The target is a DUF4265 domain-containing protein from Actinomycetaceae.

Target sequence: MRVYFPALSSDLGEEQISLRQAFVAVPSPDMGREDVEVLEDDAQVEAALASLILLRDAPTHAYARIVLATDIQTDAVPSGTGVLEVNNVRCDWNDVVAILADDGETSEQVRRVIEADDQDQADHAISDLWEFPLQWFDVSERDALRKILK

Starting nanobody, numbered sequentially along the chain: EVQLVESGGGVVQPGGSLRLSCAASGFILRVYTAYWYRQAAGIERELIASISPTGGTIYVDSVKGRFTISRDNSENTMYLQMNSLRAEDTGLYYCARRPPLYYWLLYPPPDPYLYWGQGTLVTVSS

Modelled complex:
Amino acid sequence: MRVYFPALSSDLGEEQISLRQAFVAVPSPDMGREDVEVLEDDAQVEAALASLILLRDAPTHAYARIVLATDIQTDAVPSGTGVLEVNNVRCDWNDVVAILADDGETSEQVRRVIEADDQDQADHAISDLWEFPLQWFDVSERDALRKILK
Amino acid sequence: EVQLVESGGGVVQPGGSLRLSCAASGFILRVYTAYWYRQAAGIERELIASISPTGGTIYVDSVKGRFTISRDNSENTMYLQMNSLRAEDTGLYYCARRPPLYYWLLYPPPDPYLYWGQGTLVTVSS
């Protein structure tokens, strides 16, 4: 099952991945392949928003959205369809199939979200951030990515 | 204050068309995935369409090819174009958004429920 975990830049240097609320796309039986792809993108978006929340609480980290795409087996998925939250799901670096992240060029845009003084400012900053898609990185690149993000 | 106001419902004959509007205030609609639900009498609300921040759309089979969701970001408004209407499309139509996980107001997040308006009634009758 593909599970999307929000992450912080410090996680890229750790041997253990922190346990966090994560997101999964659960298609309804009548969804075609294109609908499933949209739903997977939506799950990535939710994980990216969750990574911004982590970052606001940990401002010493690099200003970047970071999402770990993982393939894991879990019983923790609630019943339902759509983008669902999953809790108490562990993963390790062997489960990670890709790192979806900002590449450092968007740090100013991310900072505007983190430093927003109210919800209106945050929403405007997030709306601007949607113009910058996350980049795909191989797991073997995690140390290089950590250095780029600083 | 977050508000969603649906409009554009009415009475229409089978095969007819209606365009529903969902005007958002108190938040920027594009930031979050937005939804159209409908509720027939005695039935739970049914998700029928969604639009993501990046413009991706999902429809349930019963409306696919007949309904089109769209968003006008400059008007902060979402639309549902309904064509080839059928009697089973009769119901109360709601727009909704998922509560953001992201609150800058330093308070606990509000209830995890979708925010929705009062709904707009669509009646398809011969």
């Amino acid at each position: 099952m593909r599970v999307y975990f929000p992450a912080l830049s410090s996680d890229l240097g750790e041997e253990q991945i922190s346990l966090r609320q994560a997101f999964v796309a659960v298609p309804s039986p009548d969804m075609g392949r294109e609908d499933v792809e949209v739903l997977e993108d939506d799950a990535q978006v939710e994980a990216a928003l969750a990574s911004l929340i982590l970052l606001r609480d940990a401002p010493t980290h690099a200003y970047a959205r970071i999402v770990l795409a993982t393939d894991i087996q879990t019983d923790a998925v609630p019943s339902g369809t759509g983008v669902l939250e999953v809790n108490n799901v562990r993963c390790d670096w062997n489960d990670v199939v890709a790192i979806l992240a900002d590449d450092g060029e968007t740090s100013e845009q991310v900072r505007r979200v983190i430093e927003a003084d109210d919800q209106d400012q945050a929403d405007h900053a997030i709306s601007d951030l949607w113009e910058f898609p996350l980049q795909w990185f191989d797991v073997s690149e995690r140390d290089a990515l950590r250095k780029i993000l600083k | 204050e977050v508000q969603l106001v649906e409009s554009g419902g009415g009475v229409v004959q089978p095969g007819g068309s209606l365009r529903l509007s969902c005007a958002a205030s108190g938040f920027i609609l594009r930031v979050y995935t937005a939804y159209w639900y409908r509720q027939a009498a005695g039935i739970e609300r049914e998700l029928i369409a969604s639009i993501s921040p990046t413009g991706g759309t999902i429809y349930v089979d019963s409306v696919k090819g007949r309904f089109t969701i769209s968003r006008d970001n400059s008007e902060n408004t979402m639309y549902l174009q309904m064509n080839s209407l059928r009697a089973e499309d009769t119901g109360l139509y709601y727009c909704a958004r998922r509560p953001p996980l992201y609150y800058w107001l330093l308070y606990p997040p509000p209830d995890p429920y979708l925010y929705w308006g009062q709904g707009t009634l669509v009646t398809v009758s011969s």

All structures and outcomes here come from computed predictions of the interface, not from measurements.

Trial 1 makes Ile28Lys and Val31Phe in the binder's CDR1, and is expected to reduce affinity. Both original side chains rest on the target helix carrying Asp123, and the variant cannot be placed reliably. Added charge or bulk may spoil that fit. The starting design remains the current lead.

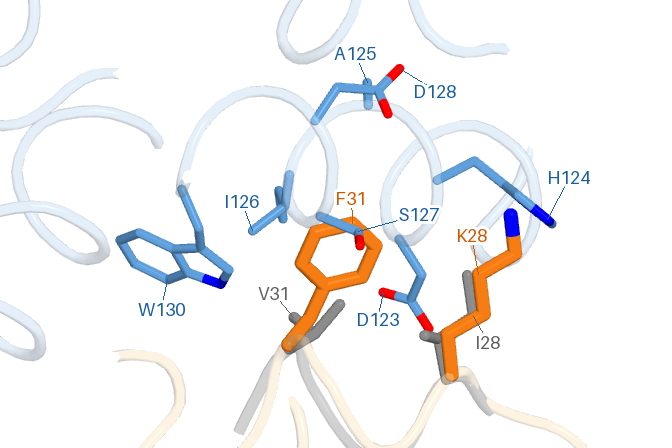
Val31Phe and Ile28Lys overlaid on the earlier pose near target Asp123 and His124, with old side chains gray, new ones orange and target residues blue. Dashes in these pictures mark polar contacts in a single prediction; some don't hold up in repeat predictions, and the text doesn't count them.

Trial 2 combines Ile58Asp in CDR2 with Tyr102Leu and Trp104His in CDR3, for a predicted loss. No dependable pose emerges. Aspartate probably suits target Met31, Val38 and Leu39 poorly, while histidine offers less surface than tryptophan to target Val113, Ile114 and Ala122.

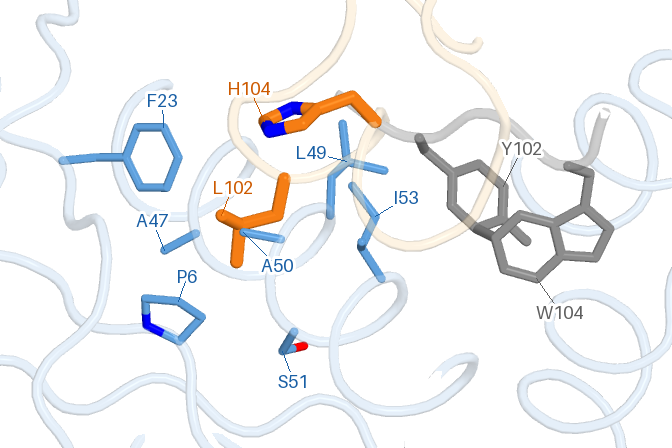
Tyr102Leu and Trp104His overlaid on the earlier pose, with target Phe23, Leu49 and Ile53.

In trial 3, Ile58Leu, Arg98Lys and Tyr102Leu are expected to enhance affinity, and they form the current lead. The binder shifts, setting Leu58 against target Asp35 and Val38. In CDR3, position 98 gives up salt bridges to target Glu46 and Glu85, and Leu102 only grazes target Ile53. These thinner contacts do not explain the gain.

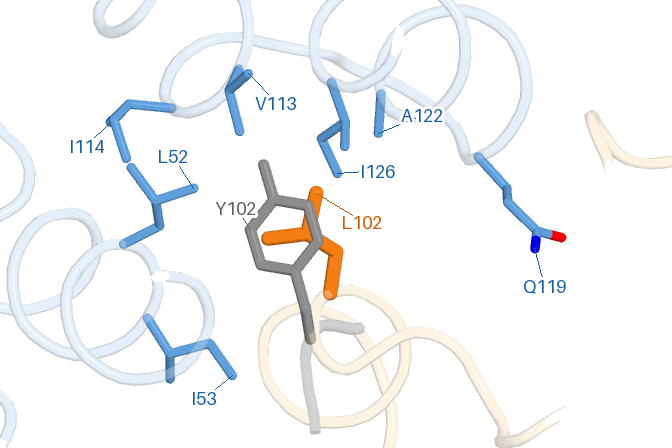
Tyr102Leu beside target Ile53 and Ile126.

Trial 4 puts Pro53Phe and Gly56Phe into CDR2, giving a large predicted loss. Binder Pro53 lies against target Trp130 and Gly56 skims target Val38, whereas the variant has no trustworthy placement. Two phenyl rings may crowd this surface, or the loop may need the backbone shape that proline and glycine allow.

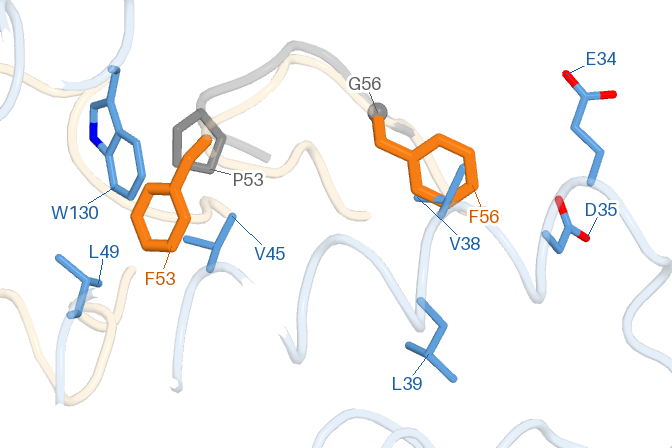
Gly56Phe and Pro53Phe overlaid on the earlier pose near target Val38, Val45 and Trp130.

Leu29Ile in CDR1 and Leu114Asp in CDR3 make up trial 5, a predicted gain, and both are kept. Neither position holds a lasting contact before or after. Elsewhere, binder Thr54 gains packing with target Trp130, and binder Trp104 with target Arg56 and Gln119, suggesting an indirect effect on how the loops sit.

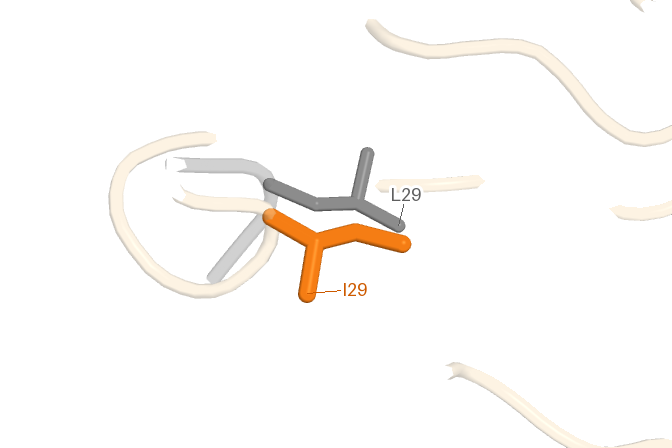
Leu29Ile, with no target residue near enough to draw.

Trial 6, with Arg30Ile, Tyr32Phe and Tyr103Phe, is expected to reduce affinity sharply. The pose becomes uncertain. The substitutions remove the charge that pairs binder Arg30 with target Glu131, and the hydroxyl of binder Tyr32, a residue that hydrogen-bonds to target Gln119 and Asp123. Since Tyr103 only brushes target Ile53, the CDR1 changes are the likelier cause.

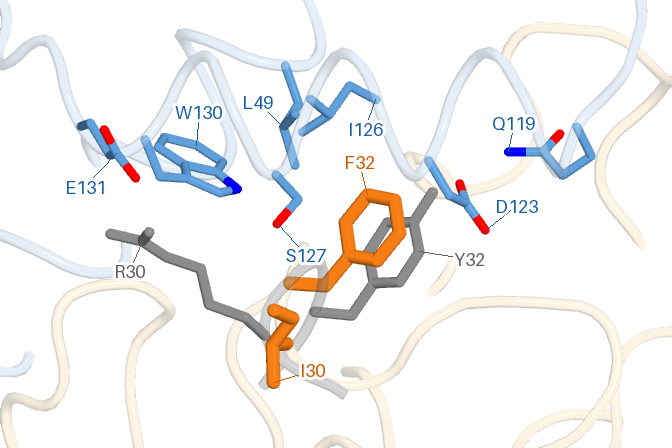
Tyr32Phe and Arg30Ile with target Gln119, Asp123, Trp130 and Glu131.

Trial 7 adds two acids to CDR3, Tyr103Glu and Leu105Asp, and the predicted gain makes this the current lead. The old side chains touch target Ile53 and Gln119 respectively, while the new ones have no consistent partner. The binder moves and its Tyr32 loses its hydrogen bonds. The acids may favor facing solvent, but the contacts offer no clear explanation.

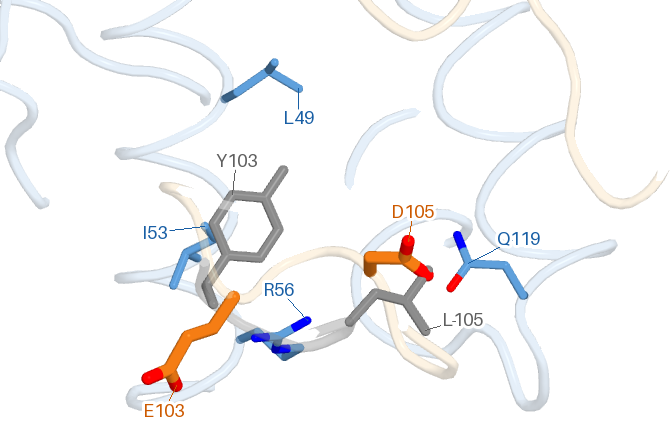
Leu105Asp and Tyr103Glu near target Ile53, Arg56 and Gln119.

Trial 8 pairs Pro53Ser with Leu106Ile and is expected to reduce affinity. Serine keeps little of proline's packing on target Val45 and Trp130, and binder Leu58 leaves target Leu39. That nonpolar contact may matter more than the additions, which include binder Ile106 against target Ile126 and a restored hydrogen bond from binder Tyr32 to target Asp123.

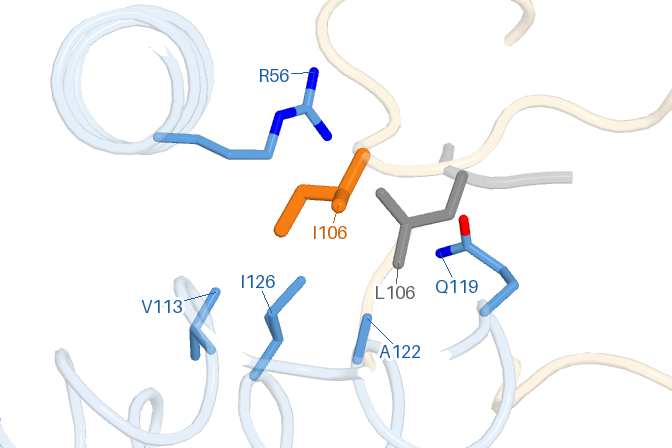
Leu106Ile near target Ala122 and Ile126, with the old binder overlaid on the new pose.

With Ser52His, Leu58Phe and Asp105Tyr, trial 9 produces a large predicted loss. In the current lead, Ser52 lightly touches target Asp42, Leu58 fits against target Asp35, Val38 and Leu39, and Asp105 has no regular partner. The variant cannot be positioned with confidence, perhaps because the rings overfill the space at CDR2.

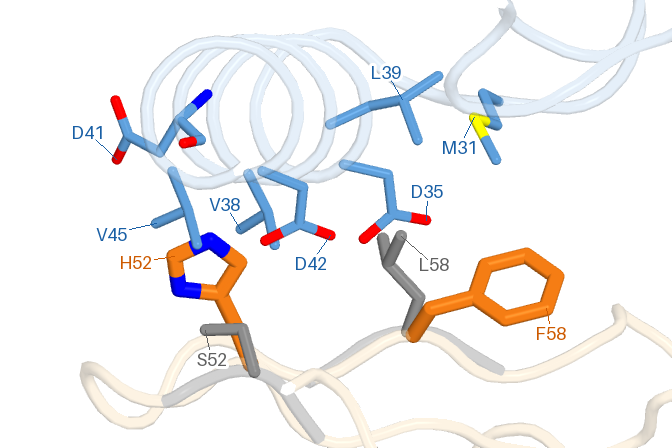
Leu58Phe and Ser52His overlaid on the earlier pose near target Val38, Leu39 and Asp42.

Trial 10 introduces Ile28Ala and Val31Arg, which are expected to reduce affinity greatly. No reliable complex results. Alanine would cover less of target Asp123 and His124, and arginine is probably too long where valine nestles against target Asp123, Ile126 and Ser127, with its backbone hydrogen-bonded to target Trp130.

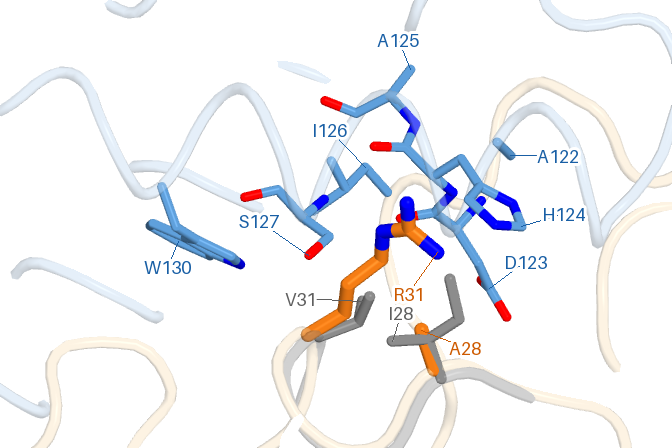
Val31Arg and Ile28Ala overlaid on the earlier pose near target Asp123, His124 and Ile126.

Pro53Tyr and Leu58Ile, in trial 11, give a predicted loss. Tyr53 reaches target Asp42 and hydrogen-bonds to target Glu46, and Ile58 adds target Met31. However, position 53 leaves target Trp130, and the backbone hydrogen bond to that tryptophan passes from binder Val31 to Arg30. The rearrangement may cost more than the new contacts return.

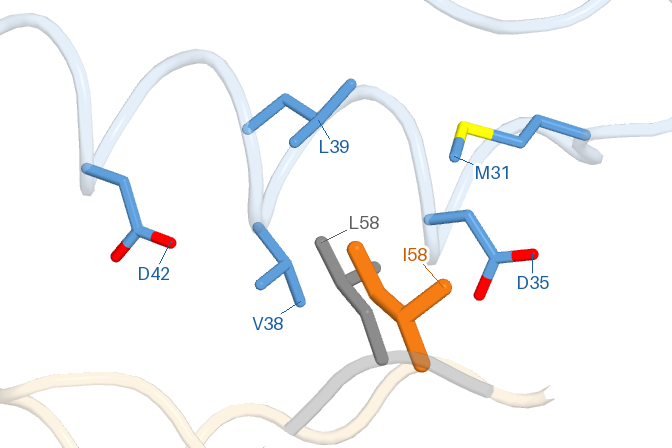
Leu58Ile among target Met31, Asp35, Val38 and Leu39.

Trial 12 joins Val31Phe to Lys98Asn, and the predicted loss is large. The variant has no convincing pose. Asparagine cannot keep lysine's salt bridge to target Glu46. Every enlargement of binder Val31 so far accompanies a loss, which suggests a tight site, although none is tested alone.

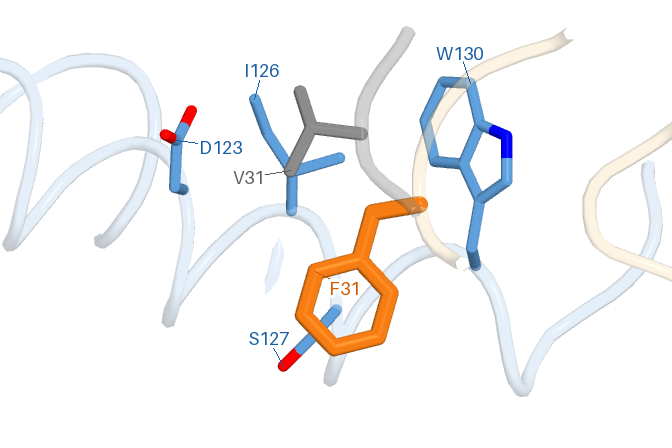
Val31Phe beside target Asp123, Ile126, Ser127 and Trp130.

In trial 13, Trp104Arg and Pro108Gly are expected to enhance affinity, and both enter the current lead. Tryptophan lies among target Leu52, Ile53, Arg56, Val113 and Ile126. Arginine keeps Ile53 and forms a salt bridge with target Glu46, as suits a long chain with a charged tip. Gly108 just reaches target Asn87 and may let CDR3 relax. Binder Tyr32 also regains its hydrogen bonds to target Gln119 and Asp123.

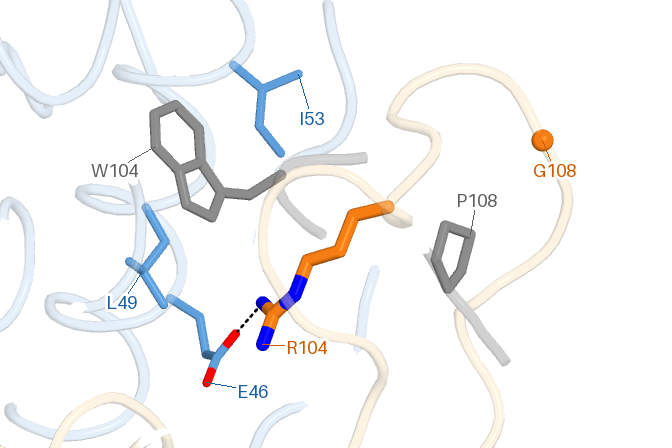
Trp104Arg and Pro108Gly with target Glu46, Leu49 and Ile53, the old binder overlaid on the new pose.

Trial 14 makes Leu58Ile and Arg104Tyr, for a large predicted loss. Tyrosine meets target Leu49 and Gln119 but cannot replace the salt bridge, and Ile58 loses target Met31 and Asp35. As the binder shifts, its Ile28 and Val31 lose their backbone hydrogen bonds, so the damage seems to extend to CDR1.

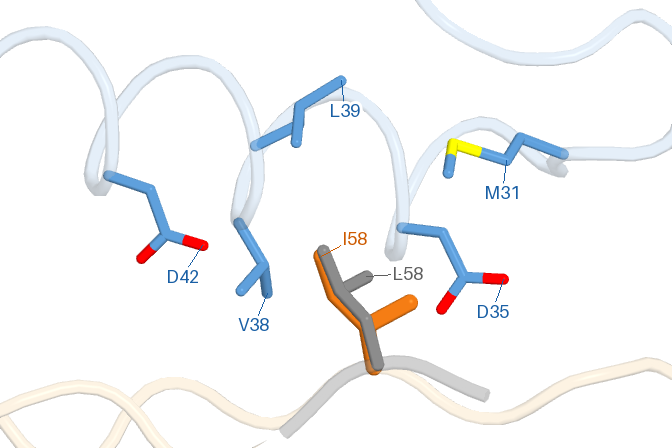
Leu58Ile with target Met31, Asp35, Val38 and Leu39.

Trial 15 restores three starting residues through Leu58Ile, Leu102Tyr and Arg104Trp, and is expected to reduce affinity substantially. In the altered pose, Trp104 takes over target Arg56, Gln119 and Ala122 from Leu102, while Tyr102 sits on target Ile53. The salt bridge to target Glu46 disappears. Binder positions 102 and 104 may compete for one patch when 104 is tryptophan.

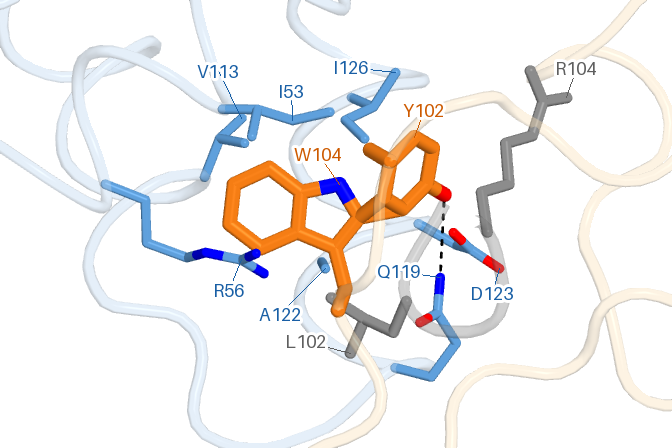
Arg104Trp and Leu102Tyr near target Ile53, Arg56 and Gln119, with the old binder overlaid on the new pose.

Arg30Gly and Asp105Leu, in trial 16, leave predicted affinity essentially unchanged and are not kept. Glycine gives up packing on target Trp130 and the salt bridge to target Glu131, while Leu105 meets target Ile53 and Arg56 as the binder repositions. The two effects may cancel.

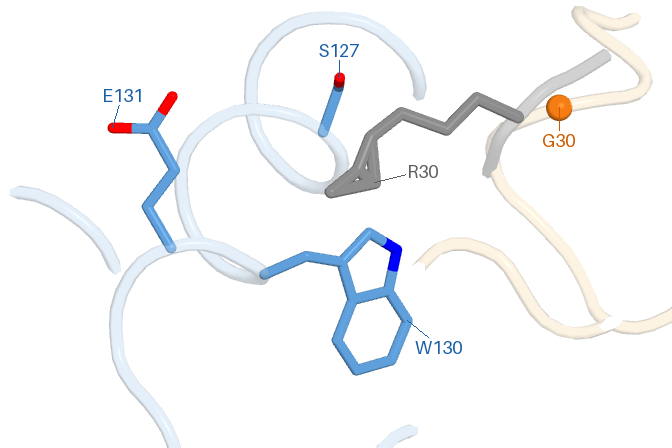
Arg30Gly near target Ser127, Trp130 and Glu131.

Trial 17 applies Leu58Ile and Leu102Tyr, and the result is a predicted loss. Both positions keep their partners, and Tyr102 adds a hydrogen bond to the backbone of target Ala116, so the contacts do not account for it. This variant differs from that of trial 15 only in retaining Arg104, and its milder loss supports arginine over tryptophan in this setting.

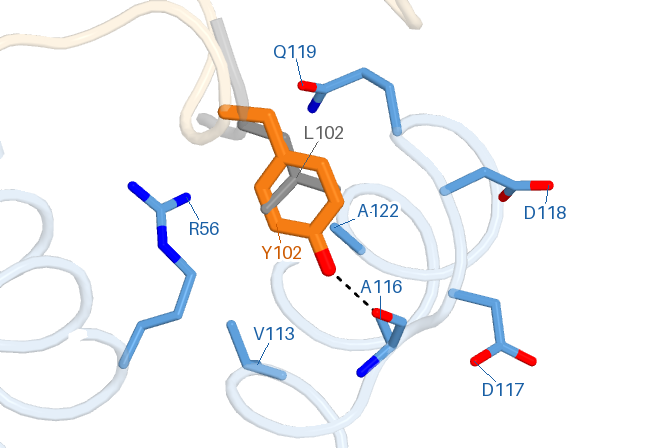
Leu102Tyr among target Arg56, Ala116, Asp118 and Gln119.

The best design is that of trial 13, with a confidently modelled interface and a large predicted gain over the start. It carries Leu29Ile, Ile58Leu, Arg98Lys, Tyr102Leu, Tyr103Glu, Trp104Arg, Leu105Asp, Pro108Gly and Leu114Asp.

Its sequence: EVQLVESGGGVVQPGGSLRLSCAASGFIIRVYTAYWYRQAAGIERELIASISPTGGTLYVDSVKGRFTISRDNSENTMYLQMNSLRAEDTGLYYCARKPPLLERDLYGPPDPYDYWGQGTLVTVSS

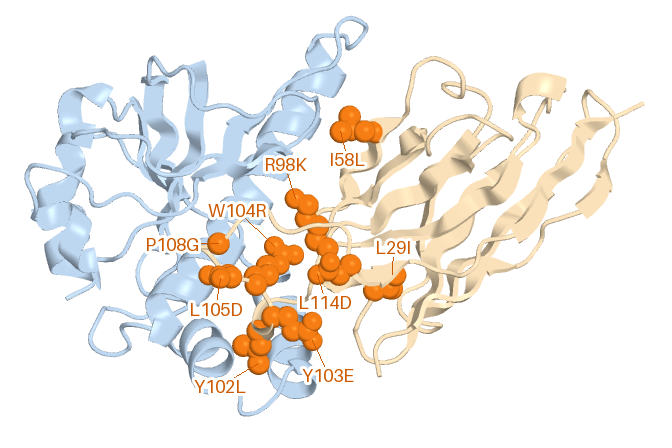
The final complex, with the target pale blue, the binder pale orange and side chains that differ from the start as orange spheres.

Against the target helix from Gln119 to Glu131, the predictions favor branched aliphatic residues at binder positions 28 and 31 and a hydrogen-bonding tyrosine at 32. Binder Arg30 pairs with target Glu131 but appears replaceable when contact is gained elsewhere. In CDR2, they favor compact Pro53 on target Val45 and Trp130, and Leu58 on target Met31, Val38 and Leu39. Every return to Ile58 accompanies a predicted loss, though always alongside other substitutions.

In CDR3, the favored arrangement has leucines at 101 and 106 around target Ile53, and at 102 by target Gln119 and Ala122. Positive side chains at 98 and 104 meet target Glu85 and Glu46, while acids are accommodated away from the interface at 103, 105 and 114. Judging from combined substitutions, the things to avoid are bulk at 31, added rings in CDR2, an acid at 58 and loss of the charge at 98 or 104. Extra contacts alone do not ensure a predicted gain, especially when the fit around target Trp130 is disturbed.